Mutations in a nanobody against a glycolipid-binding domain-containing protein

The target is a glycolipid-binding domain-containing protein from Actinomycetes.

Target sequence: MTIALFWRKLTTPGTDLAFAELTDDALRASGTAVSAEPVPHVCRYELRTLPGFGTESVQVWSEGAGWRRRLRLDRVAGAWRAEGEAFGDAPFAEAPGPVDPDELAEAVDVDIAATALTNILPIRRLKLHKASPGTAVTLPMAWILLPSLKVVLARQTYTVNTDGTINYRQGEFTADLTLDRDGFVRHYPGYATRVVPER

Starting nanobody sequence: QVQLVESGGGLVQAGGSLRLSCAASGYPVSDLTMGWFRQAPGKEREGVAAMSSASGRTLYADSVKGRFTISRDKGKNTVYLQMDSLKPEDTATYYCAAVYIYHGQIFPYQWGQGTQVTVSS

Folding the sequences together gives this model.
Amino acid sequence: MTIALFWRKLTTPGTDLAFAELTDDALRASGTAVSAEPVPHVCRYELRTLPGFGTESVQVWSEGAGWRRRLRLDRVAGAWRAEGEAFGDAPFAEAPGPVDPDELAEAVDVDIAATALTNILPIRRLKLHKASPGTAVTLPMAWILLPSLKVVLARQTYTVNTDGTINYRQGEFTADLTLDRDGFVRHYPGYATRVVPER
Amino acid sequence: QVQLVESGGGLVQAGGSLRLSCAASGYPVSDLTMGWFRQAPGKEREGVAAMSSASGRTLYADSVKGRFTISRDKGKNTVYLQMDSLKPEDTATYYCAAVYIYHGQIFPYQWGQGTQVTVSS
Repeated sequence: MTIALFWRKLTTPGTDLAFAELTDDALRASGTAVSAEPVPHVCRYELRTLPGFGTESVQVWSEGAGWRRRLRLDRVAGAWRAEGEAFGDAPFAEAPGPVDPDELAEAVDVDIAATALTNILPIRRLKLHKASPGTAVTLPMAWILLPSLKVVLARQTYTVNTDGTINYRQGEFTADLTLDRDGFVRHYPGYATRVVPER
Repeated sequence: QVQLVESGGGLVQAGGSLRLSCAASGYPVSDLTMGWFRQAPGKEREGVAAMSSASGRTLYADSVKGRFTISRDKGKNTVYLQMDSLKPEDTATYYCAAVYIYHGQIFPYQWGQGTQVTVSS
């Protein structure tokens, strides 16, 4: 069954709409996010996992006034492959993709910076939504930046709180994530909040 | 791509003021989220201030809050950093950058060449 997830961005004008097919052990999802910052742009994404929620492939498109970019990442037998394209006159010089895909070797999950969708990946893979309070994991992520689609390795810490939220930390930034029953983000302080359309 | 050129650096006594300018070309500065960074000798480059394109919201490093002000003039396609109550520890090369802001952190994607600020005691 496909479900729709709609987030309003909290720190920039923008929205994010994802369509997710979630099973007990895998995710397939697509979505569209728009943002006014750092430059006005649209992001489309497609993601699928293997059984066990390890990332199998992700494709991301980014487009603004007079420019567009595309990135594909595949994780095959524990190794990342990257393919990127850039067209037009973007304000930024960074190329799509990682400088060296081998730098991502430790990462199993992707983090697409345009959406709160991908936080579910480590949560489900490591079963953090069922873990005892105080459980903490620090893990490497293949972090896809928007609008450029540059990819870097990022280390993020998830800590299970006693109240059922999960603390997310990256560097100095922290936030207590509120999740739905399936492990999707409902509220991500300082980043995004889920919205149910009113009639 | 946007091109960024800083100016306005120099030598100043502690307690003094400077205004740095960052002239942008090739793209309107009003459509860009902009930031200022600095790098002291032997240290990592650190974020100092940023201003979002859409909201005009500003962020400052704790070490400069209340002393530094970021602003822009879209008619001149220029971003400024007003630096007041300068301290010797503010001595660094200052860079402007086009950035995005994620979780209150500044991430640059295009840099200027830098301008030197030296604060004598």

Every structure and every binding outcome described here was computed, not measured in a laboratory.

Trial 1. The starting nanobody is the first template. Counting residues straight along the chain, Thr33 lies in CDR1, the first of the three binding loops. What does Thr33Asn do?

Prediction: Thr33Asn is predicted to be deleterious, and the template stays as it is. Neither version gives a model settled enough to read contacts from, so the structures don't explain the drop.

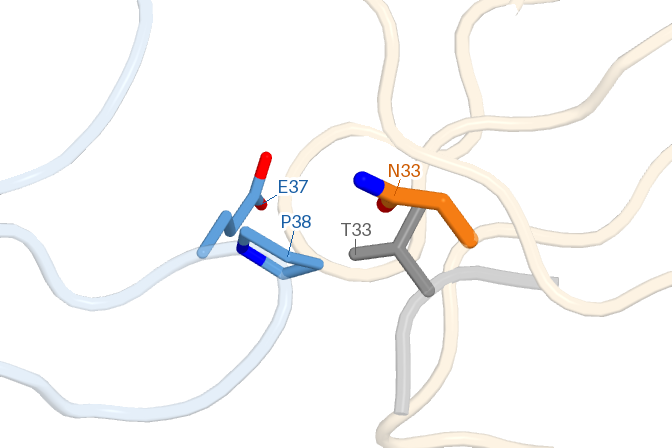
Close-up of Thr33Asn near the target's Glu37 and Pro38, with the old side chain in gray, the new one in orange and the target's residues in blue. Each close-up shows one of several predicted models, with close polar atoms joined by dashes; the text counts only contacts that most of the models share.

Trial 2. Also in CDR1, Asp31 carries a negative charge. What if it becomes a greasy isoleucine, Asp31Ile?

Prediction: Asp31Ile is predicted to improve binding, and it becomes part of the template. The contacts of Asp31 could not be read, but Ile31 lies lightly against the target's Pro38, Val39 and Pro40. A nonpolar side chain probably suits this nonpolar stretch better than a charged one.

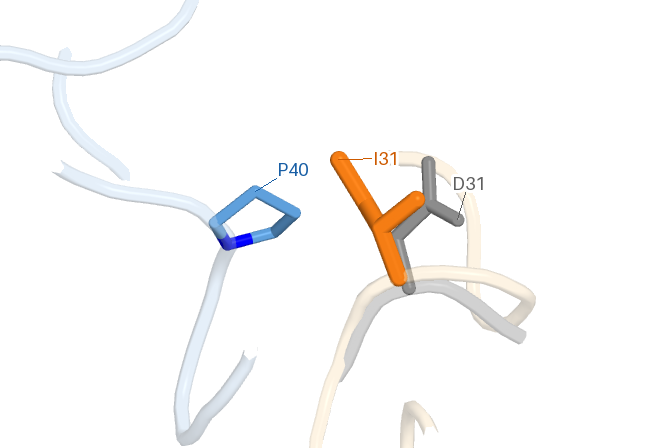
Close-up of Asp31Ile beside the target's Pro40.

Trial 3. Ala54 is a very small residue in CDR2, the second loop. How does the template respond to the bulk of Ala54Trp?

Prediction: with Ala54Trp, computed binding goes down by a large margin, and the mutation is dropped. Ala54 rests against the target's Pro13 and Glu37, and its backbone hydrogen-bonds to Glu37. With Trp54 no reliable placement remains. The likely reason is size: a large ring may not fit where a methyl group did.

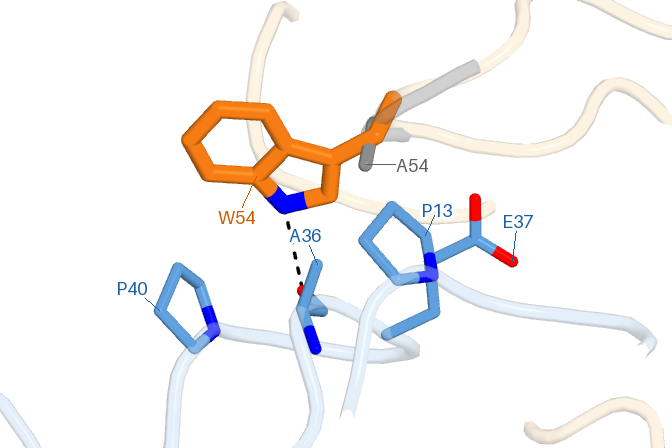
Close-up of Ala54Trp near the target's Pro13, Ala36, Glu37 and Pro40.

Trial 4. Gln105 belongs to CDR3, the third loop. Would an aromatic residue serve better there, as in Gln105Tyr?

Prediction: Gln105Tyr is predicted to impair binding, so Gln105 stays. The side chain of Gln105 hydrogen-bonds to the backbone of the target's Gln170. Tyr105 keeps that bond, adds others to the backbone of Gly171 and Glu172, and lies against Gln170 and Gly171. More contacts come with a worse prediction, and the model does not show why.

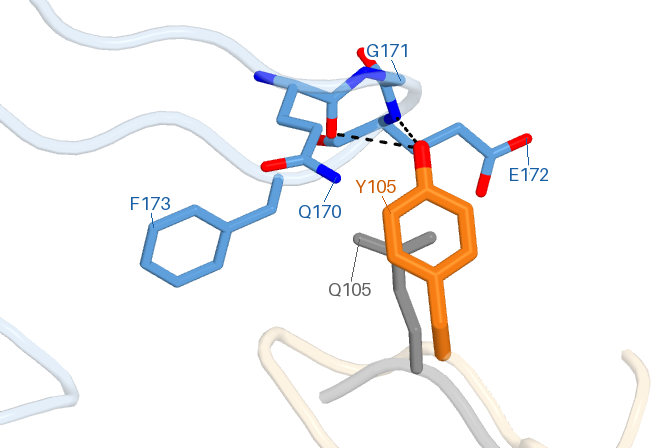
Close-up of Gln105Tyr near the target's Gln170, Gly171, Glu172 and Phe173.

Trial 5. Ser52 is in CDR2. What does a long, positively charged side chain bring in Ser52Arg?

Prediction: Ser52Arg is predicted to be neutral, and the template is unchanged. Ser52 hydrogen-bonds to the target's Glu37. Arg52 trades that for a salt bridge with Glu37 and a hydrogen bond to the backbone of Thr11. Opposite charges do attract, but here the gain is perhaps offset by the cost of pulling both charges out of water.

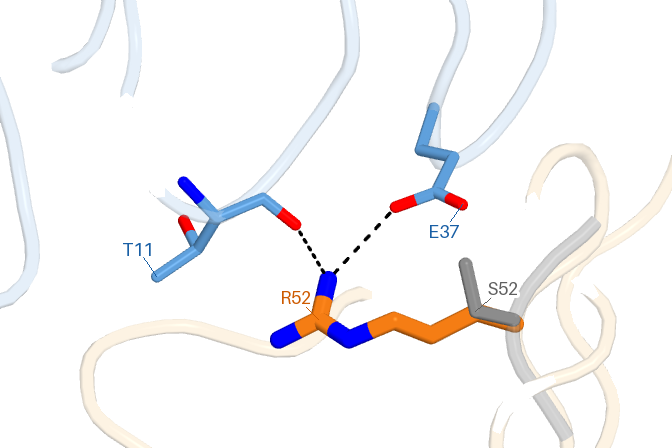
Close-up of Ser52Arg near the target's Thr11 and Glu37.

Trial 6. Two mutations now arrive together: Tyr27His in CDR1 and Ser53Arg in CDR2. How does the pair fare?

Prediction: Tyr27His with Ser53Arg is predicted to be strongly deleterious, and neither is kept. In the template, Tyr27 lies against the target's Ala90 and Pro91, while the side chain of Ser53 hydrogen-bonds to the backbone of Pro38. The double mutant has no dependable pose. Histidine is smaller and more polar than tyrosine, and arginine is far bulkier than serine, so either could be at fault; this trial can't separate them.

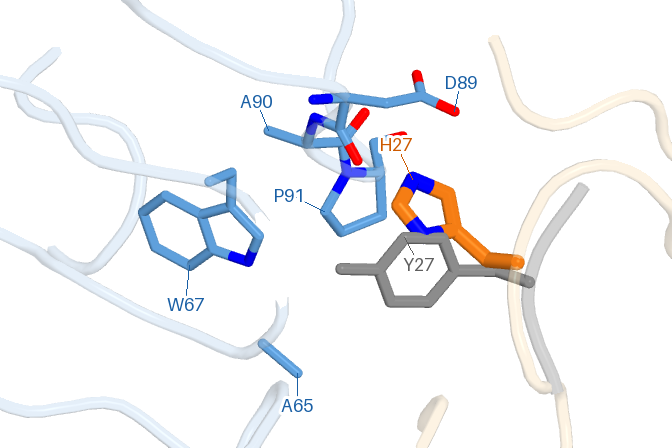
Close-up of Tyr27His, laid onto the earlier design's pose, near the target's Ala65, Trp67, Asp89, Ala90 and Pro91.

Trial 7. Tyr109 sits near the end of CDR3. Can a flexible, charged residue replace it, as in Tyr109Lys?

Prediction: predicted affinity is lower with Tyr109Lys, and the template keeps its tyrosine. Tyr109 stacks against the target's Pro91 and Phe92, and the lysine version yields no trustworthy contacts. Losing an aromatic ring next to nonpolar residues is the probable cause.

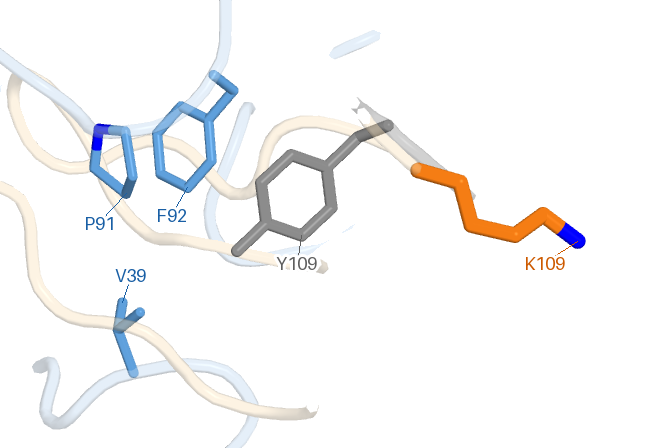
Close-up of Tyr109Lys, laid onto the earlier design's pose, near the target's Val39, Pro91 and Phe92.

Trial 8. Pro28 is in CDR1, beside Tyr27. What follows from Pro28Thr?

Prediction: Pro28Thr is predicted to be highly beneficial, and it joins Asp31Ile in the template. Neither Pro28 nor Thr28 holds a steady contact with the target, so the effect looks indirect. Nearby, Tyr27 now reaches the target's Trp67 and Ser30 meets Val39. Proline is unusually rigid, so removing it may let the loop settle better.

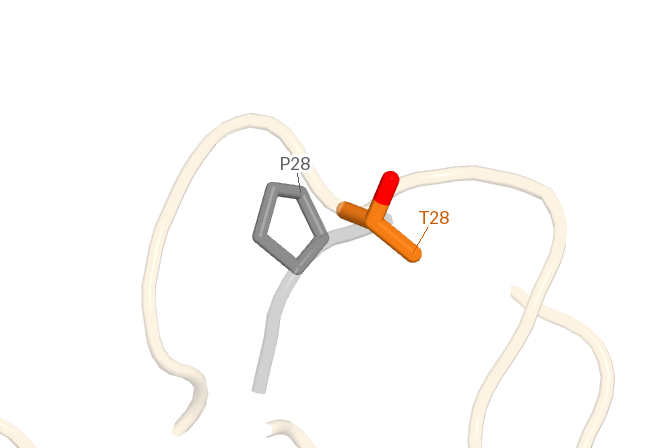
Close-up of Pro28Thr, with no target residue close enough to be drawn.

Trial 9. Phe107, in CDR3, differs from tyrosine by a single hydroxyl group. Does adding one, with Phe107Tyr, matter?

Prediction: Phe107Tyr is predicted to be neutral, and phenylalanine stays in the template. Both side chains sit against the target's Trp143. The shared aromatic ring probably does the work, with the hydroxyl adding little.

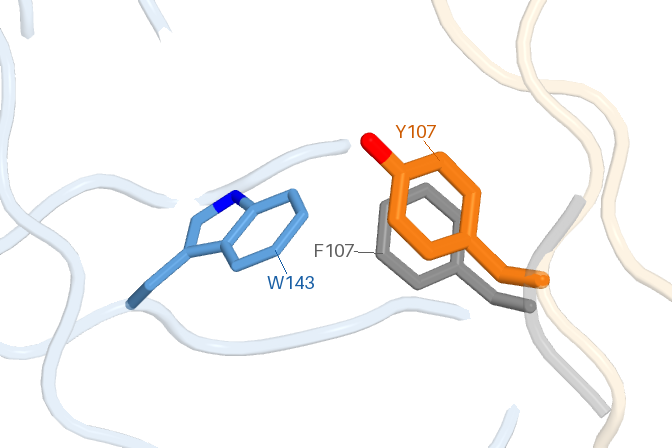
Close-up of Phe107Tyr against the target's Trp143.

Trial 10. Tyr100 is another aromatic residue of CDR3. What if it is exchanged for a larger one, Tyr100Trp?

Prediction: Tyr100Trp is predicted to impair binding, and it is not carried forward. Tyr100 touches the target's Pro38 and Pro147 and hydrogen-bonds to Ser148. Trp100 keeps Pro38 and gains Ala113, Trp143 and Leu145, but loses Pro147 and the bond to Ser148. Elsewhere, Val29 gains Ala65. The lost hydrogen bond may outweigh the added nonpolar contact in this template.

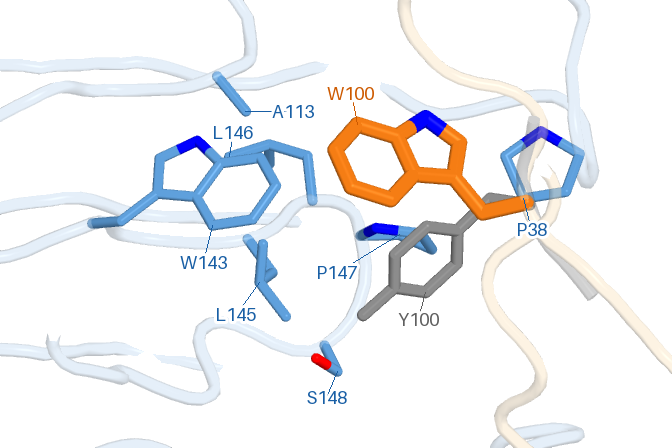
Close-up of Tyr100Trp near the target's Pro38, Ala113, Trp143, Leu145, Leu146, Pro147 and Ser148.

Trial 11. Back at position 52 in CDR2, the side chain is now removed altogether with Ser52Gly. What is the result?

Prediction: computed binding goes up with Ser52Gly, which enters the template alongside Asp31Ile and Pro28Thr. The hydrogen bond from Ser52 to the target's Glu37 disappears, leaving only a light touch. In exchange, the backbone of Ser53 bonds to Glu37 and Val29 meets Ala65, although Tyr100 loses Pro147 and Ser148. Glycine's small size and flexibility may let the loop sit more comfortably.

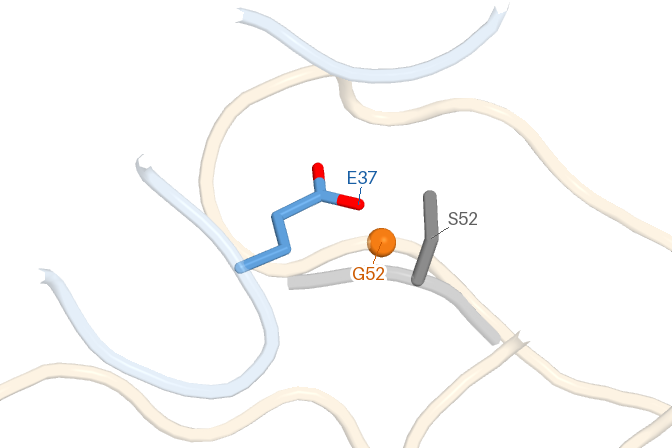
Close-up of Ser52Gly beside the target's Glu37.

Trial 12. The template has changed since Phe107Tyr was last tried. Does the same mutation behave differently now?

Prediction: Phe107Tyr again leaves predicted binding about the same, and the template is not altered. Either ring rests on the target's Trp143, consistent with aromaticity being what counts here. Val29 loses its contact with Ala65, with no clear effect on the outcome.

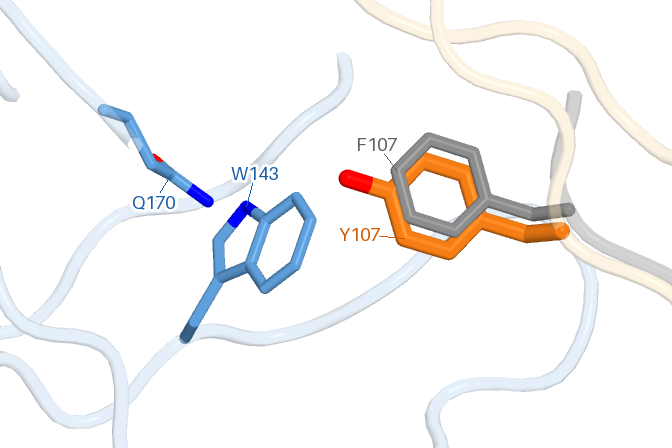
Close-up of Phe107Tyr near the target's Trp143 and Gln170.

Trial 13. Tyr27 in CDR1 is both aromatic and able to hydrogen-bond. Is a purely nonpolar side chain enough, as in Tyr27Leu?

Prediction: Tyr27Leu is predicted to be deleterious, so Tyr27 remains. Tyr27 lies against the target's Trp67, Ala90 and Pro91 and hydrogen-bonds to Trp67 and to the backbone of Ala65. Leu27 has only a faint contact with Asp89. Gln1 and Val2 also lose their backbone bonds to Ala90 and Pro91, while Tyr100 regains Pro147 and Ser148 and adds Leu146. Leucine has neither the ring nor the hydroxyl, which probably explains the loss.

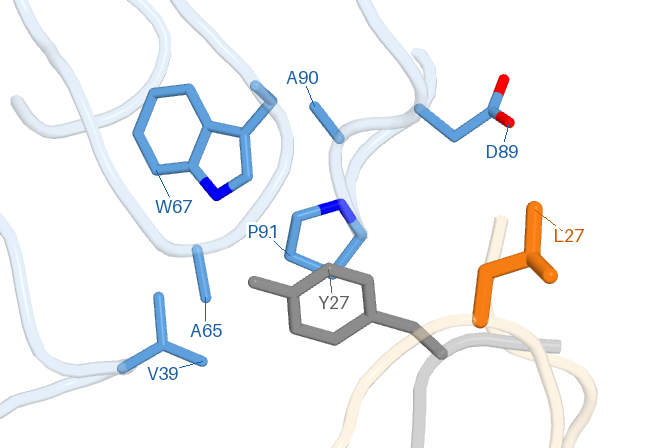
Close-up of Tyr27Leu near the target's Val39, Ala65, Trp67, Asp89, Ala90 and Pro91.

Trial 14. Another pair is tested: Val29Lys in CDR1 and Tyr100Trp in CDR3. What do they do together?

Prediction: Val29Lys with Tyr100Trp is predicted to be beneficial, and both enter the template. Val29 touches the target's Ala65; Lys29 touches Ala65 and Gly66. Tyr100 meets Pro38 and Leu145, and Trp100 adds Ala113 and Trp143. Leu32 gains Val39 and Pro91, and Tyr109 gains Pro38, while Ser30 loses Val39 and Ser53 its bond to the Pro38 backbone. This template had already lost the Ser148 bond, so tryptophan may give up less than before. Still, the credit can't be divided between the two.

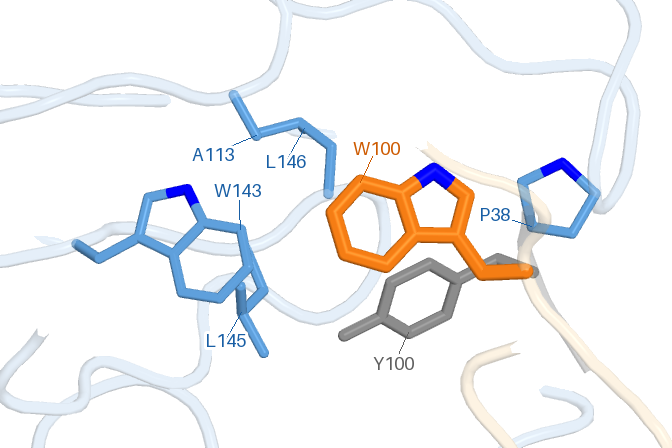
Close-up of Tyr100Trp, from the paired trial, near the target's Pro38, Ala113, Trp143, Leu145 and Leu146.

Trial 15. Ser30, in CDR1, is small. Does filling the space with Ser30Tyr help?

Prediction: Ser30Tyr is predicted to impair binding, and serine is retained. Ser30 only grazes the target's Val39, Pro40 and Ala65. Tyr30 presses firmly on all three and hydrogen-bonds to the Ala65 backbone, yet Gln1 and Val2 lose their backbone bonds to Ala90 and Pro91, and Tyr27 its bond to Trp67. The bulkier side chain may disturb these neighbours.

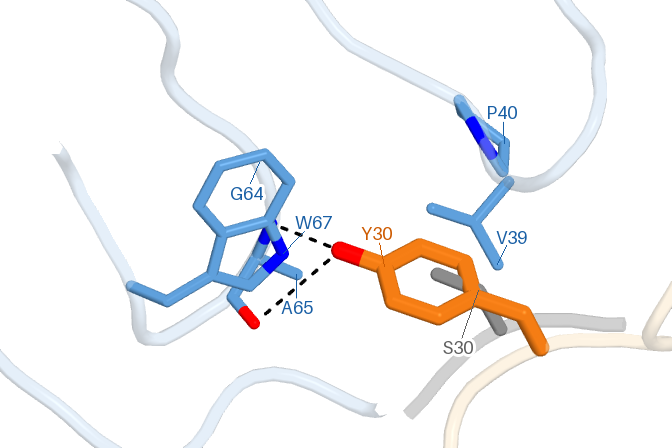
Close-up of Ser30Tyr near the target's Val39, Pro40, Gly64, Ala65 and Trp67.

The best design overall is the template from trial 14, carrying Pro28Thr, Val29Lys, Asp31Ile, Ser52Gly and Tyr100Trp. It is predicted to bind far better than the starting nanobody.

Final nanobody sequence: QVQLVESGGGLVQAGGSLRLSCAASGYTKSILTMGWFRQAPGKEREGVAAMGSASGRTLYADSVKGRFTISRDKGKNTVYLQMDSLKPEDTATYYCAAVWIYHGQIFPYQWGQGTQVTVSS

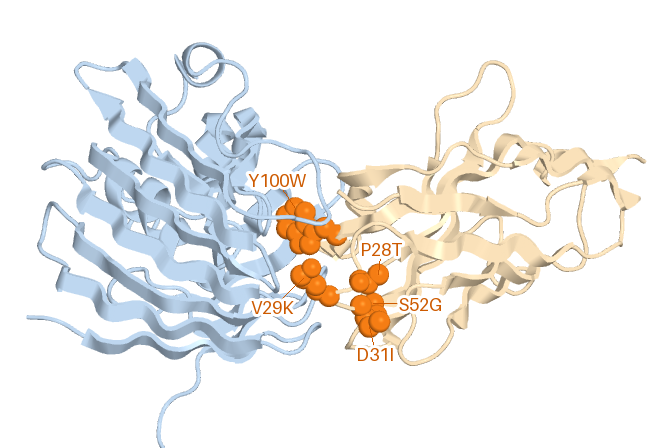
The whole final complex, with the target in pale blue, the nanobody in pale orange and the side chains that differ from the start as orange spheres.

What does this target want from a binder? The predictions favor aromatic side chains against its nonpolar surface. Tyr27 serves Trp67, Ala90 and Pro91, and its hydroxyl seems useful too, since leucine does worse. Tyr109 covers Pro38 and Phe92, where lysine is unfavorable. At position 107, phenylalanine and tyrosine do equally well on Trp143. Trp100 reaches Pro38, Ala113, Trp143 and Leu145, but it is favored only in the later template and together with Lys29. Tyr102 and His103 also make contacts in CDR3, though neither was varied.

Around the target's Glu37, the predictions favor a compact CDR2. The backbones of Ser53, Ala54 and Ser55 all hydrogen-bond to it, position 54 should stay small, and glycine at 52 is preferred, while an arginine there gains nothing despite its salt bridge. In CDR1, isoleucine is favored over aspartate at 31, threonine over proline at 28, and threonine over asparagine at 33.

The main things to avoid are a bulky residue at 54 or 30, loss of the aromatic ring at 27 or 109, and the assumption that more contacts mean better binding: Gln105Tyr and Ser30Tyr both add contacts and are still predicted to be worse.